User: What is the target?

Model: It is a bacterial protein containing an RsbT co-antagonist RsbRD N-terminal domain.

User: Where does this 73-residue minibinder sit on it?

Target: MLLQEMLIENKGEILEVWVDRVLATYPEDGARIFKKEKNQFANPVGYAVKSSLWEVYALLFESETLEGLVPALNQLVKIRAVQEFIPSQAVSMAYKLKEVVKDFYHREKLADHEGWLTFEEKADILAYTLFDLYMASREQLHKTRLEEYRRGNPLLSEGGCCPSRLLPGNNAEKAKTLQNIL

Starting binder: SRKLILKILYLFFFLQKKFGDEYSDDFFGINFSDGDYYDEMYKELKKMNEKELKITLKSYIEIFIIIIIELNR

Folding the sequences together gives this model.
């Protein structure tokens, strides 16, 4: 079996594992809810991860063009930029895809060296696209925070100068800060 | 306080419904102007405990920040 055929035949299973690994970058309580809650209004983050990764997978492996890769990722990357993931975690989705596909490659006992090189090229394009989108989103967030700091608006300036003092998934303190502002 | 978190979320969704056309109605692929989505959302929020509501609230604060950034571009 060729790697391309395996990617199409096992799409659902690969995507389920890939989504789970991306959601695992959140603290345990958040990761559990983002994975479990099916209502899009109750779980906009989990929905964004699932929908973006499903669309990206189709573009990478079921389409003859990568047209649409940027819009497929843009919303998810903006969310992760605001959640203040460190850059390596934010772009790690491409590496996690390589890990998942490598596990399936070995499980299916594939020997498709040419297919693997093609896959790795596509995963590299994903990583470069993620990096560029993440950096653009972080730059715009920082620019907006500087403007709000100069105006004396504290809502966007919290955490603006440094990496998050908390991992993106442990934001009970941000909720309390919002309560204080409102 | 679970009740306070629910009130903040209800107010946030009311504002999104009222001003959603201008602020990306299809953000996350969800049509915020559709009354069926809001009814379903209210039902699910009422089932959630305080920890789950805090996570949902945090998610919507982050979405709101993204909207502010997009409006300032």
């Amino acid at each position: 079996m060729l790697l391309q055929e395996m990617l199409i035949e096992n799409k659902g299973e690969i995507l389920e594992v890939w989504v789970d690994r991306v959601l695992a970058t959140y603290p345990e309580d958040g990761a559990r809810i983002f994975k479990k809650e099916k209502n899009q209004f109750a779980n906009p983050v989990g929905y964004a991860v699932k929908s973006s990764l499903w669309e990206v997978y189709a573009l990478l492996f079921e389409s003859e063009t990568l047209e649409g890769l940027v819009p497929a990722l843009n919303q998810l990357v903006k969310i992760r930029a605001v959640q203040e993931f460190i850059p390596s975690q934010a772009v790690s989705m491409a590496y996690k895809l390589k890990e998942v596909v490598k596990d399936f490659y070995h499980r299916e006992k594939l020997a498709d060296h040419e297919g693997w090189l093609t896959f790795e090229e596509k995963a590299d394009i994903l990583a470069y696209t993620l990096f560029d989108l993440y950096m653009a989103s972080r730059e715009q967030l920082h620019k907006t925070r500087l403007e709000e700091y100069r105006r004396g608006n504290p809502l966007l300036s919290e955490g603006g100068c440094c990496p998050s003092r908390l991992l993106p998934g442990n934001n009970a303190e941000k909720a309390k800060t919002l309560q204080n502002i409102l | 306080s679970r009740k306070l978190i629910l009130k903040i979320l209800y107010l946030f969704f009311f504002l999104q419904k009222k001003f959603g056309d201008e602020y990306s109605d299809d953000f996350f692929g969800i049509n915020f102007s559709d009354g069926d989505y809001y009814d379903e959302m209210y039902k699910e929020l009422k089932k959630m405990n305080e920890k789950e509501l805090k996570i949902t609230l945090k998610s919507y604060i982050e979405i709101f920040i993204i909207i502010i950034i997009e409006l300032n571009r």

Model: The binder's fourth helix lies along hydrophobic target residues, including I33, P44, I79 and V82, with salt bridges to target D29 and K78 at either end. Several binder side chains surround F41 on a target loop. All structures and binding changes here come from predictions, with nothing measured. Each variant edits the template, the best binder so far.

User: What do Y37N and E62L do?

Model: They are predicted to diminish binding. In the third helix, N37 still touches target F41. In the fourth, L62 adds contact with target I79 but cannot hydrogen-bond to Q83 as glutamate does. Neither edit is isolated, and the template stays.

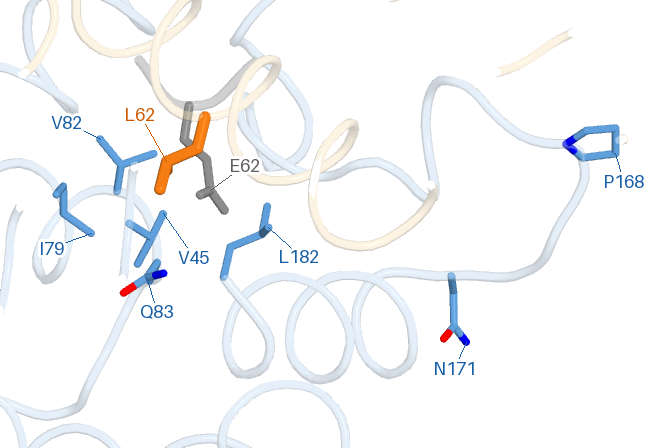
E62L near target I79, V82 and Q83, with the old side chain gray, the new orange and target residues blue. Throughout, dashed lines are the polar contacts of just the one model drawn; a bond that most other predictions lack is treated as absent in the text.

User: How about K51R with I63L?

Model: The variant scores level with the template. Both edits are conservative changes in the fourth helix: arginine preserves the salt bridge to target D29, while leucine keeps target P44 and also reaches I79.

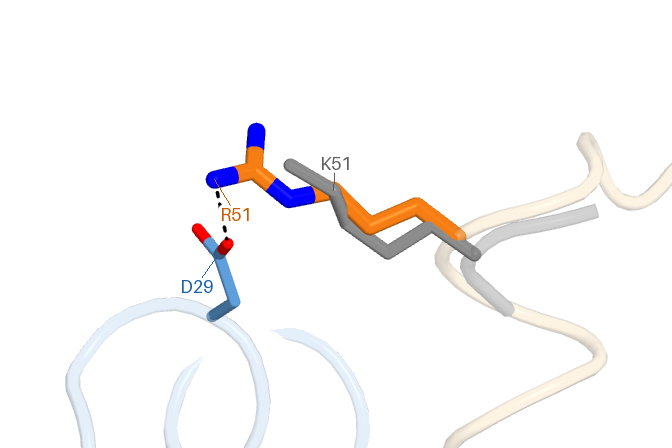
K51R beside target D29.

User: And I30V with K58Q?

Model: Predicted binding is about the same. The smaller loop residue V30 retains target F41 and adds Q40. Position 58, in the fourth helix, has no lasting target contact either way.

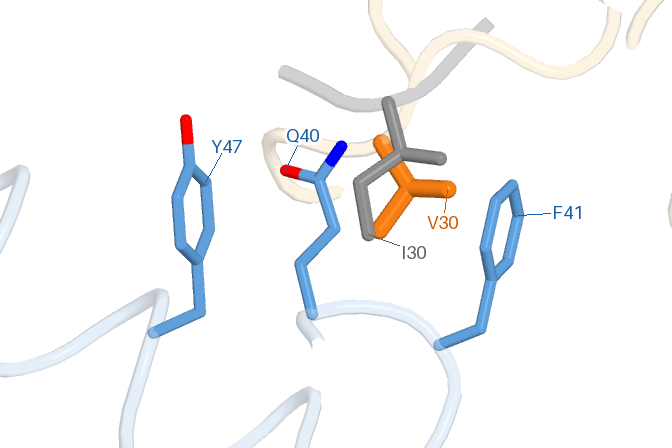
I30V with target Q40, F41 and Y47.

User: What happens with F27Y and F32L?

Model: They make little difference in silico. In the second helix, Y27 meets target Q75 through a backbone hydrogen bond in place of packing. Loop residue L32 lets go of target F41, suggesting that this contact is dispensable.

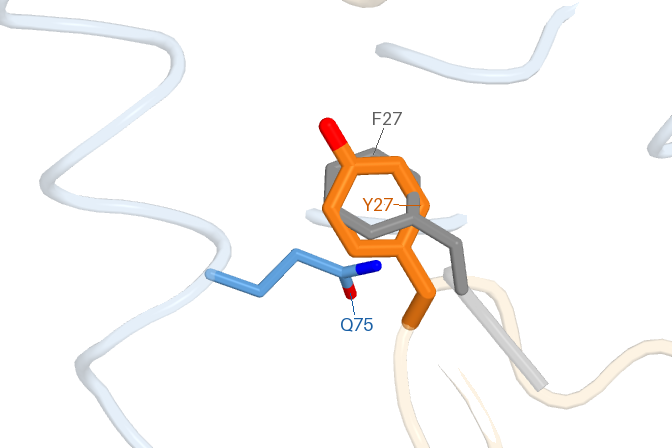
F27Y beside target Q75.

User: What about K51Y and I66Y?

Model: This pair underperforms in silico. Y51 trades the salt bridge with target D29 for a hydrogen bond and touches I33. Binder I66, in the fourth helix, rests against target K78, I79 and V82, whereas tyrosine keeps only K78. Lost charge pairing, poorer hydrophobic fit or both could be responsible.

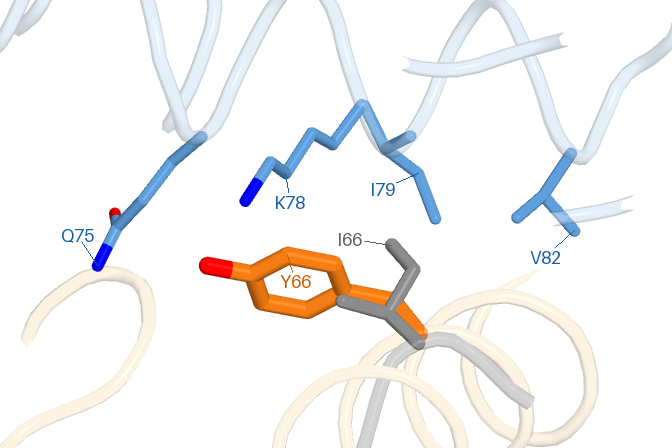
I66Y with target Q75, K78, I79 and V82.

User: How do F28V and E62D fare?

Model: They score about even with the template. Second-helix F28 contacts target A48, Q75 and I79, while valine only grazes Q75. D62 keeps target V82 but loses the Q83 hydrogen bond, so that bond appears inessential.

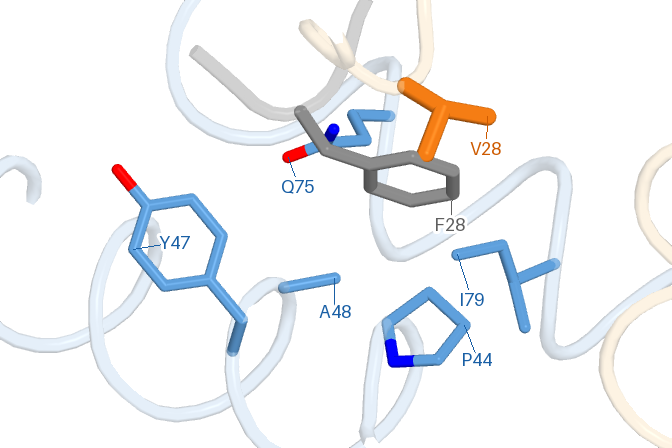
F28V with target P44, A48, Q75 and I79.

User: And E62D with F32M?

Model: Predicted binding holds steady. Methionine takes over the ring's hydrophobic contact with target F41, and this time D62 keeps both target V82 and the Q83 hydrogen bond. The starting binder remains the template.

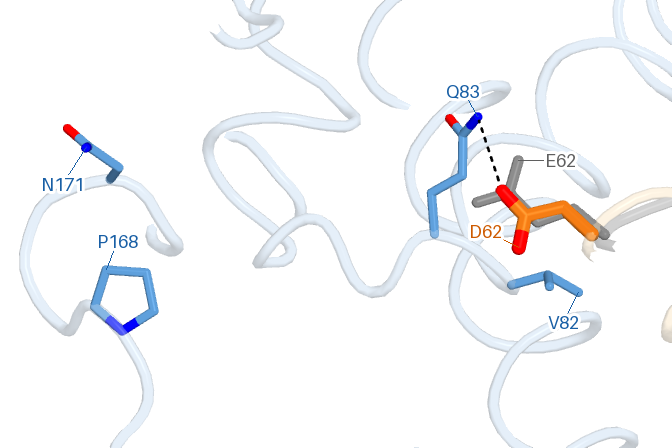
E62D near target V82 and Q83.

User: What do M41V and I55H do?

Model: The variant is predicted to bind worse. Third-helix V41 no longer reaches target F41. Fourth-helix I55 touches target D29, I33 and F34, but the more polar histidine retains only I33, and the binder repositions. Either loss of hydrophobic contact could matter.

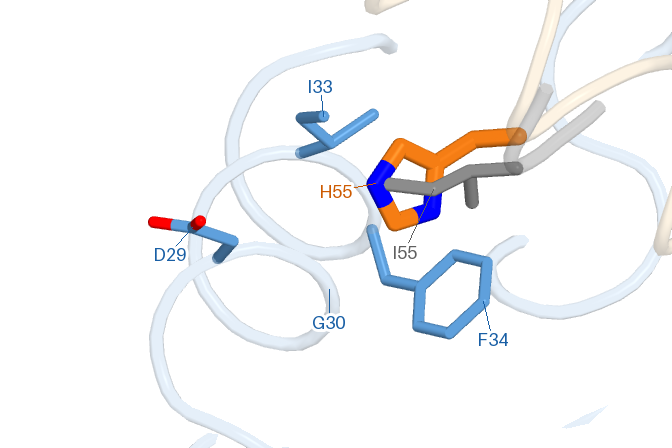
I55H with target D29, G30, I33 and F34.

User: What about I66F alone?

Model: It scores below the template. Like tyrosine, phenylalanine keeps target K78 while losing I79 and V82, and neighboring binder I65 again loses target L156. Since phenylalanine is hydrophobic too, the likely problem is the ring's size and shape.

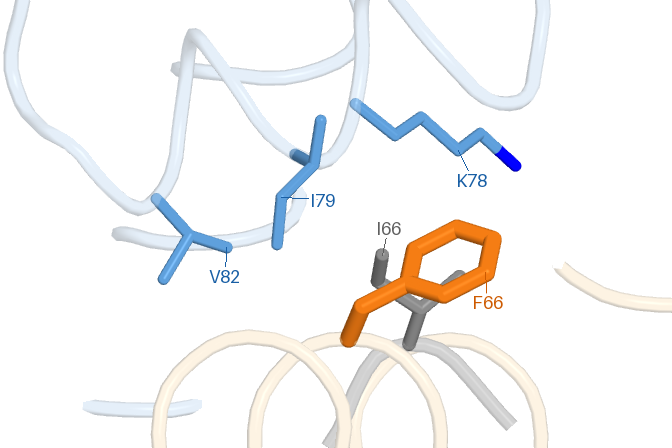
I66F with target K78, I79 and V82.

User: How about F27E and E44T?

Model: There is no clear predicted change. E27 replaces packing against target Q75 with a backbone hydrogen bond. Third-helix T44 removes a negative charge near target E37, hydrogen-bonds to N39 and touches A42, without a net benefit for the pair.

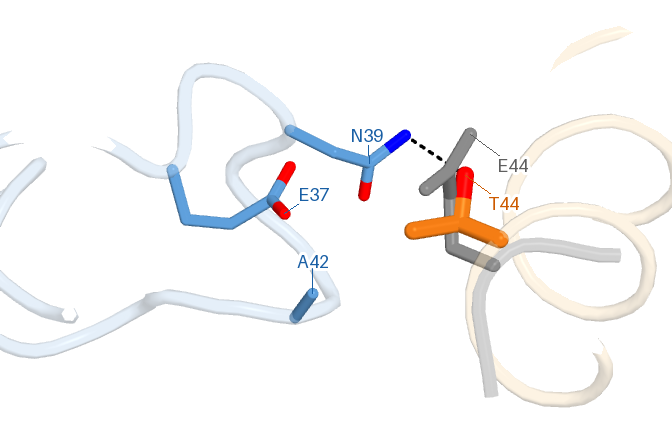
E44T with target E37, N39 and A42.

User: And E52A?

Model: It is predicted to boost binding and becomes the template. This fourth-helix position touches target I33 before and after, but a small nonpolar group may suit that neighbor better than a carboxylate. The binder also shifts, bringing its first-helix Y10 and F14 against target I181 and L167.

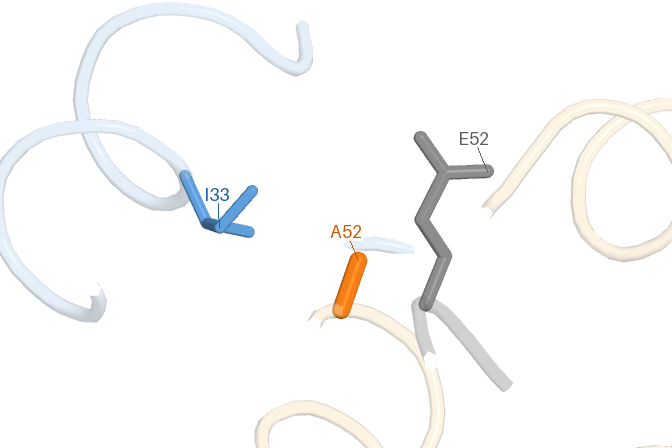
E52A beside target I33.

User: What do S24F and I69V do on that template?

Model: Together they outperform it in silico, and both carry forward. Second-helix position 24 has no stable target contact before or after, and fourth-helix V69 keeps isoleucine's contacts with target Q140, L141 and T144. Binder F27 gains target I79, while binder F28 moves from target Q75 toward Q40. The contacts do not reveal which edit helps.

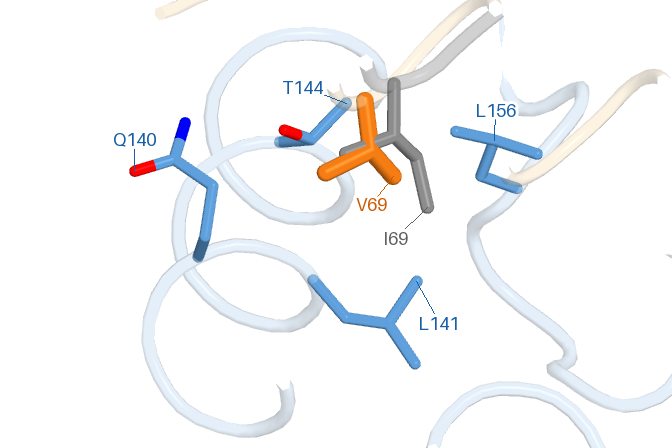
I69V with target Q140, L141, T144 and L156.

User: What about F28Y and I61L?

Model: The variant scores below the template. Binder F28 now lies against target Q40, F41 and P44, with a backbone hydrogen bond to Q40. Tyrosine gives these up and only brushes Q75. Fourth-helix L61 swaps a marginal contact with target L166 for P163. Leaving the target loop may be costly, though the edits are not separated.

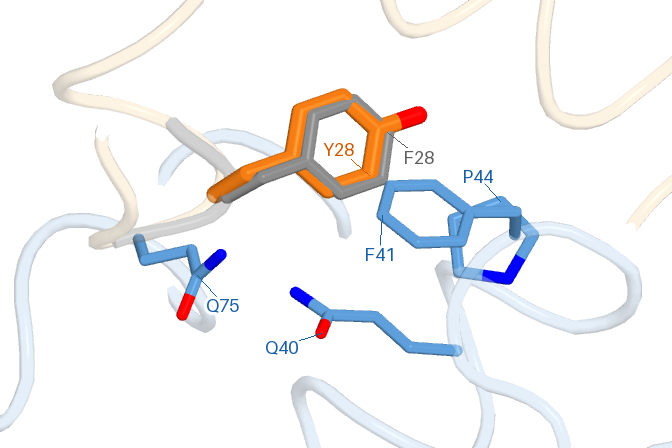
F28Y with target Q40, F41, P44 and Q75.

User: How do E40P and F64I fare?

Model: They are predicted to diminish binding. P40 gains target F41, but proline may strain the third helix. In the fourth, I64 loses the ring's contact with target L166. The binder also shifts, so the cause is uncertain.

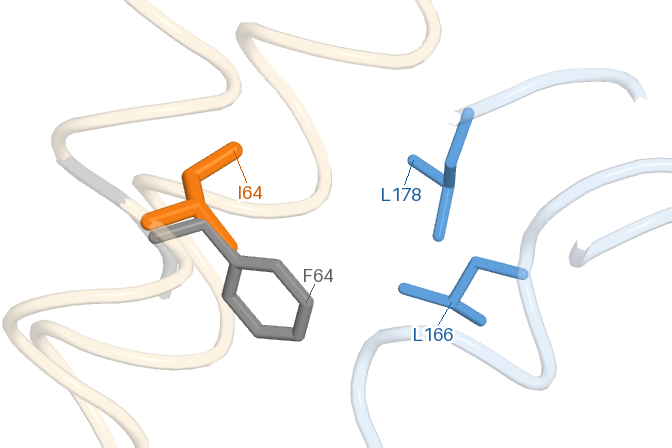
F64I with target L166 and L178.

User: And D25K?

Model: It underperforms in silico. Neither residue holds a target contact at this second-helix position. Binder N72 loses a backbone hydrogen bond to target Q140, but the contacts do not explain how the charge reversal acts.

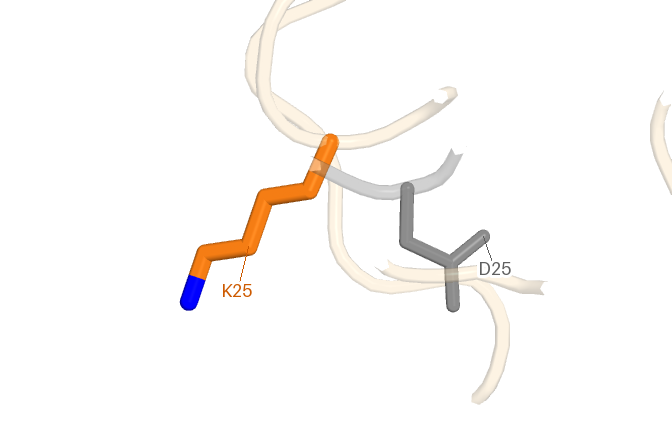
D25K, with no target residue close enough to draw.

User: What does R73I do?

Model: Predicted binding is worse. The binder's terminal arginine sits near target K78, a like charge, and touches Q140. Isoleucine removes both, and binder N72 again loses its bond to Q140. Those Q140 contacts may outweigh any repulsion.

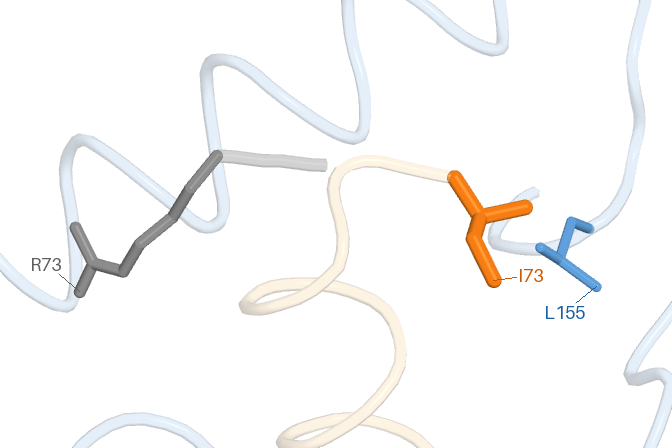
R73I near target L155, with the old binder overlaid on the new pose.

User: How about Y60H and I66V?

Model: The variant scores above the template and replaces it. Fourth-helix H60 preserves tyrosine's hydrogen bond to the target F41 backbone and its contacts with F41 and P44. V66 retains target K78, I79 and V82. The binder shifts, and its K7, L9 and Y10 gain target I181, F41 and T177, respectively. Smaller side chains may let it settle better, but neither edit can be credited alone.

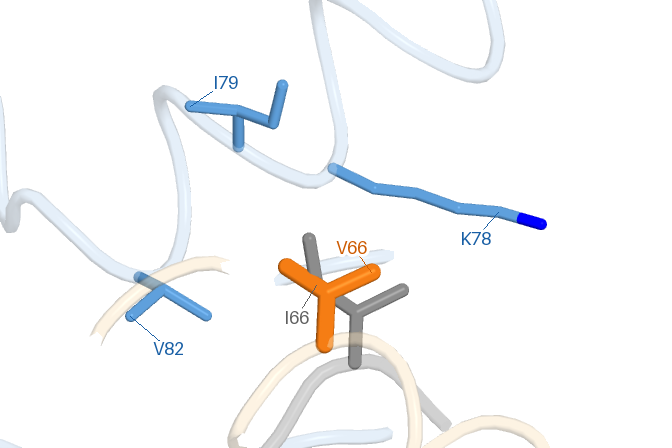
I66V with target K78, I79 and V82.

User: Which design is best overall?

Model: That last variant, carrying S24F, E52A, Y60H, I66V and I69V. It is predicted to bind far better than the start, with a confidently modelled interface.

Final binder: SRKLILKILYLFFFLQKKFGDEYFDDFFGINFSDGDYYDEMYKELKKMNEKALKITLKSHIEIFIVIIVELNR

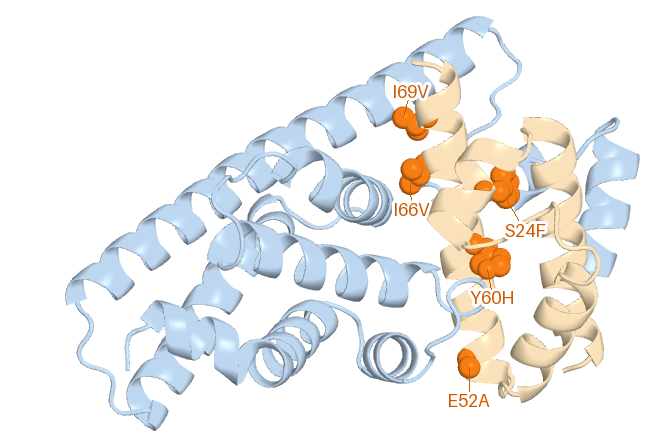
The final complex, with the target pale blue, the binder pale orange and changed side chains as orange spheres.

User: So what does this target want from a binder?

Model: The predictions favor compact hydrophobic side chains along the fourth helix: alanine at 52 against target I33, and valine or isoleucine at 66 and 69 against the target's I79/V82 and L141/T144 patches. The best design also has a ring at 60 that hydrogen-bonds to the target F41 backbone, a positive charge at 51 for target D29, and E70 paired with target K78.

They also favor keeping binder D25 and R73. Evidence for keeping binder F28, M41, I55 and F64 as hydrophobic contacts is less certain, since it comes from paired edits. Binder positions 27 and 32 look tolerant in the starting pose. The clearest thing to avoid is an aromatic ring at 66, which loses target I79 and V82 in both modelled cases.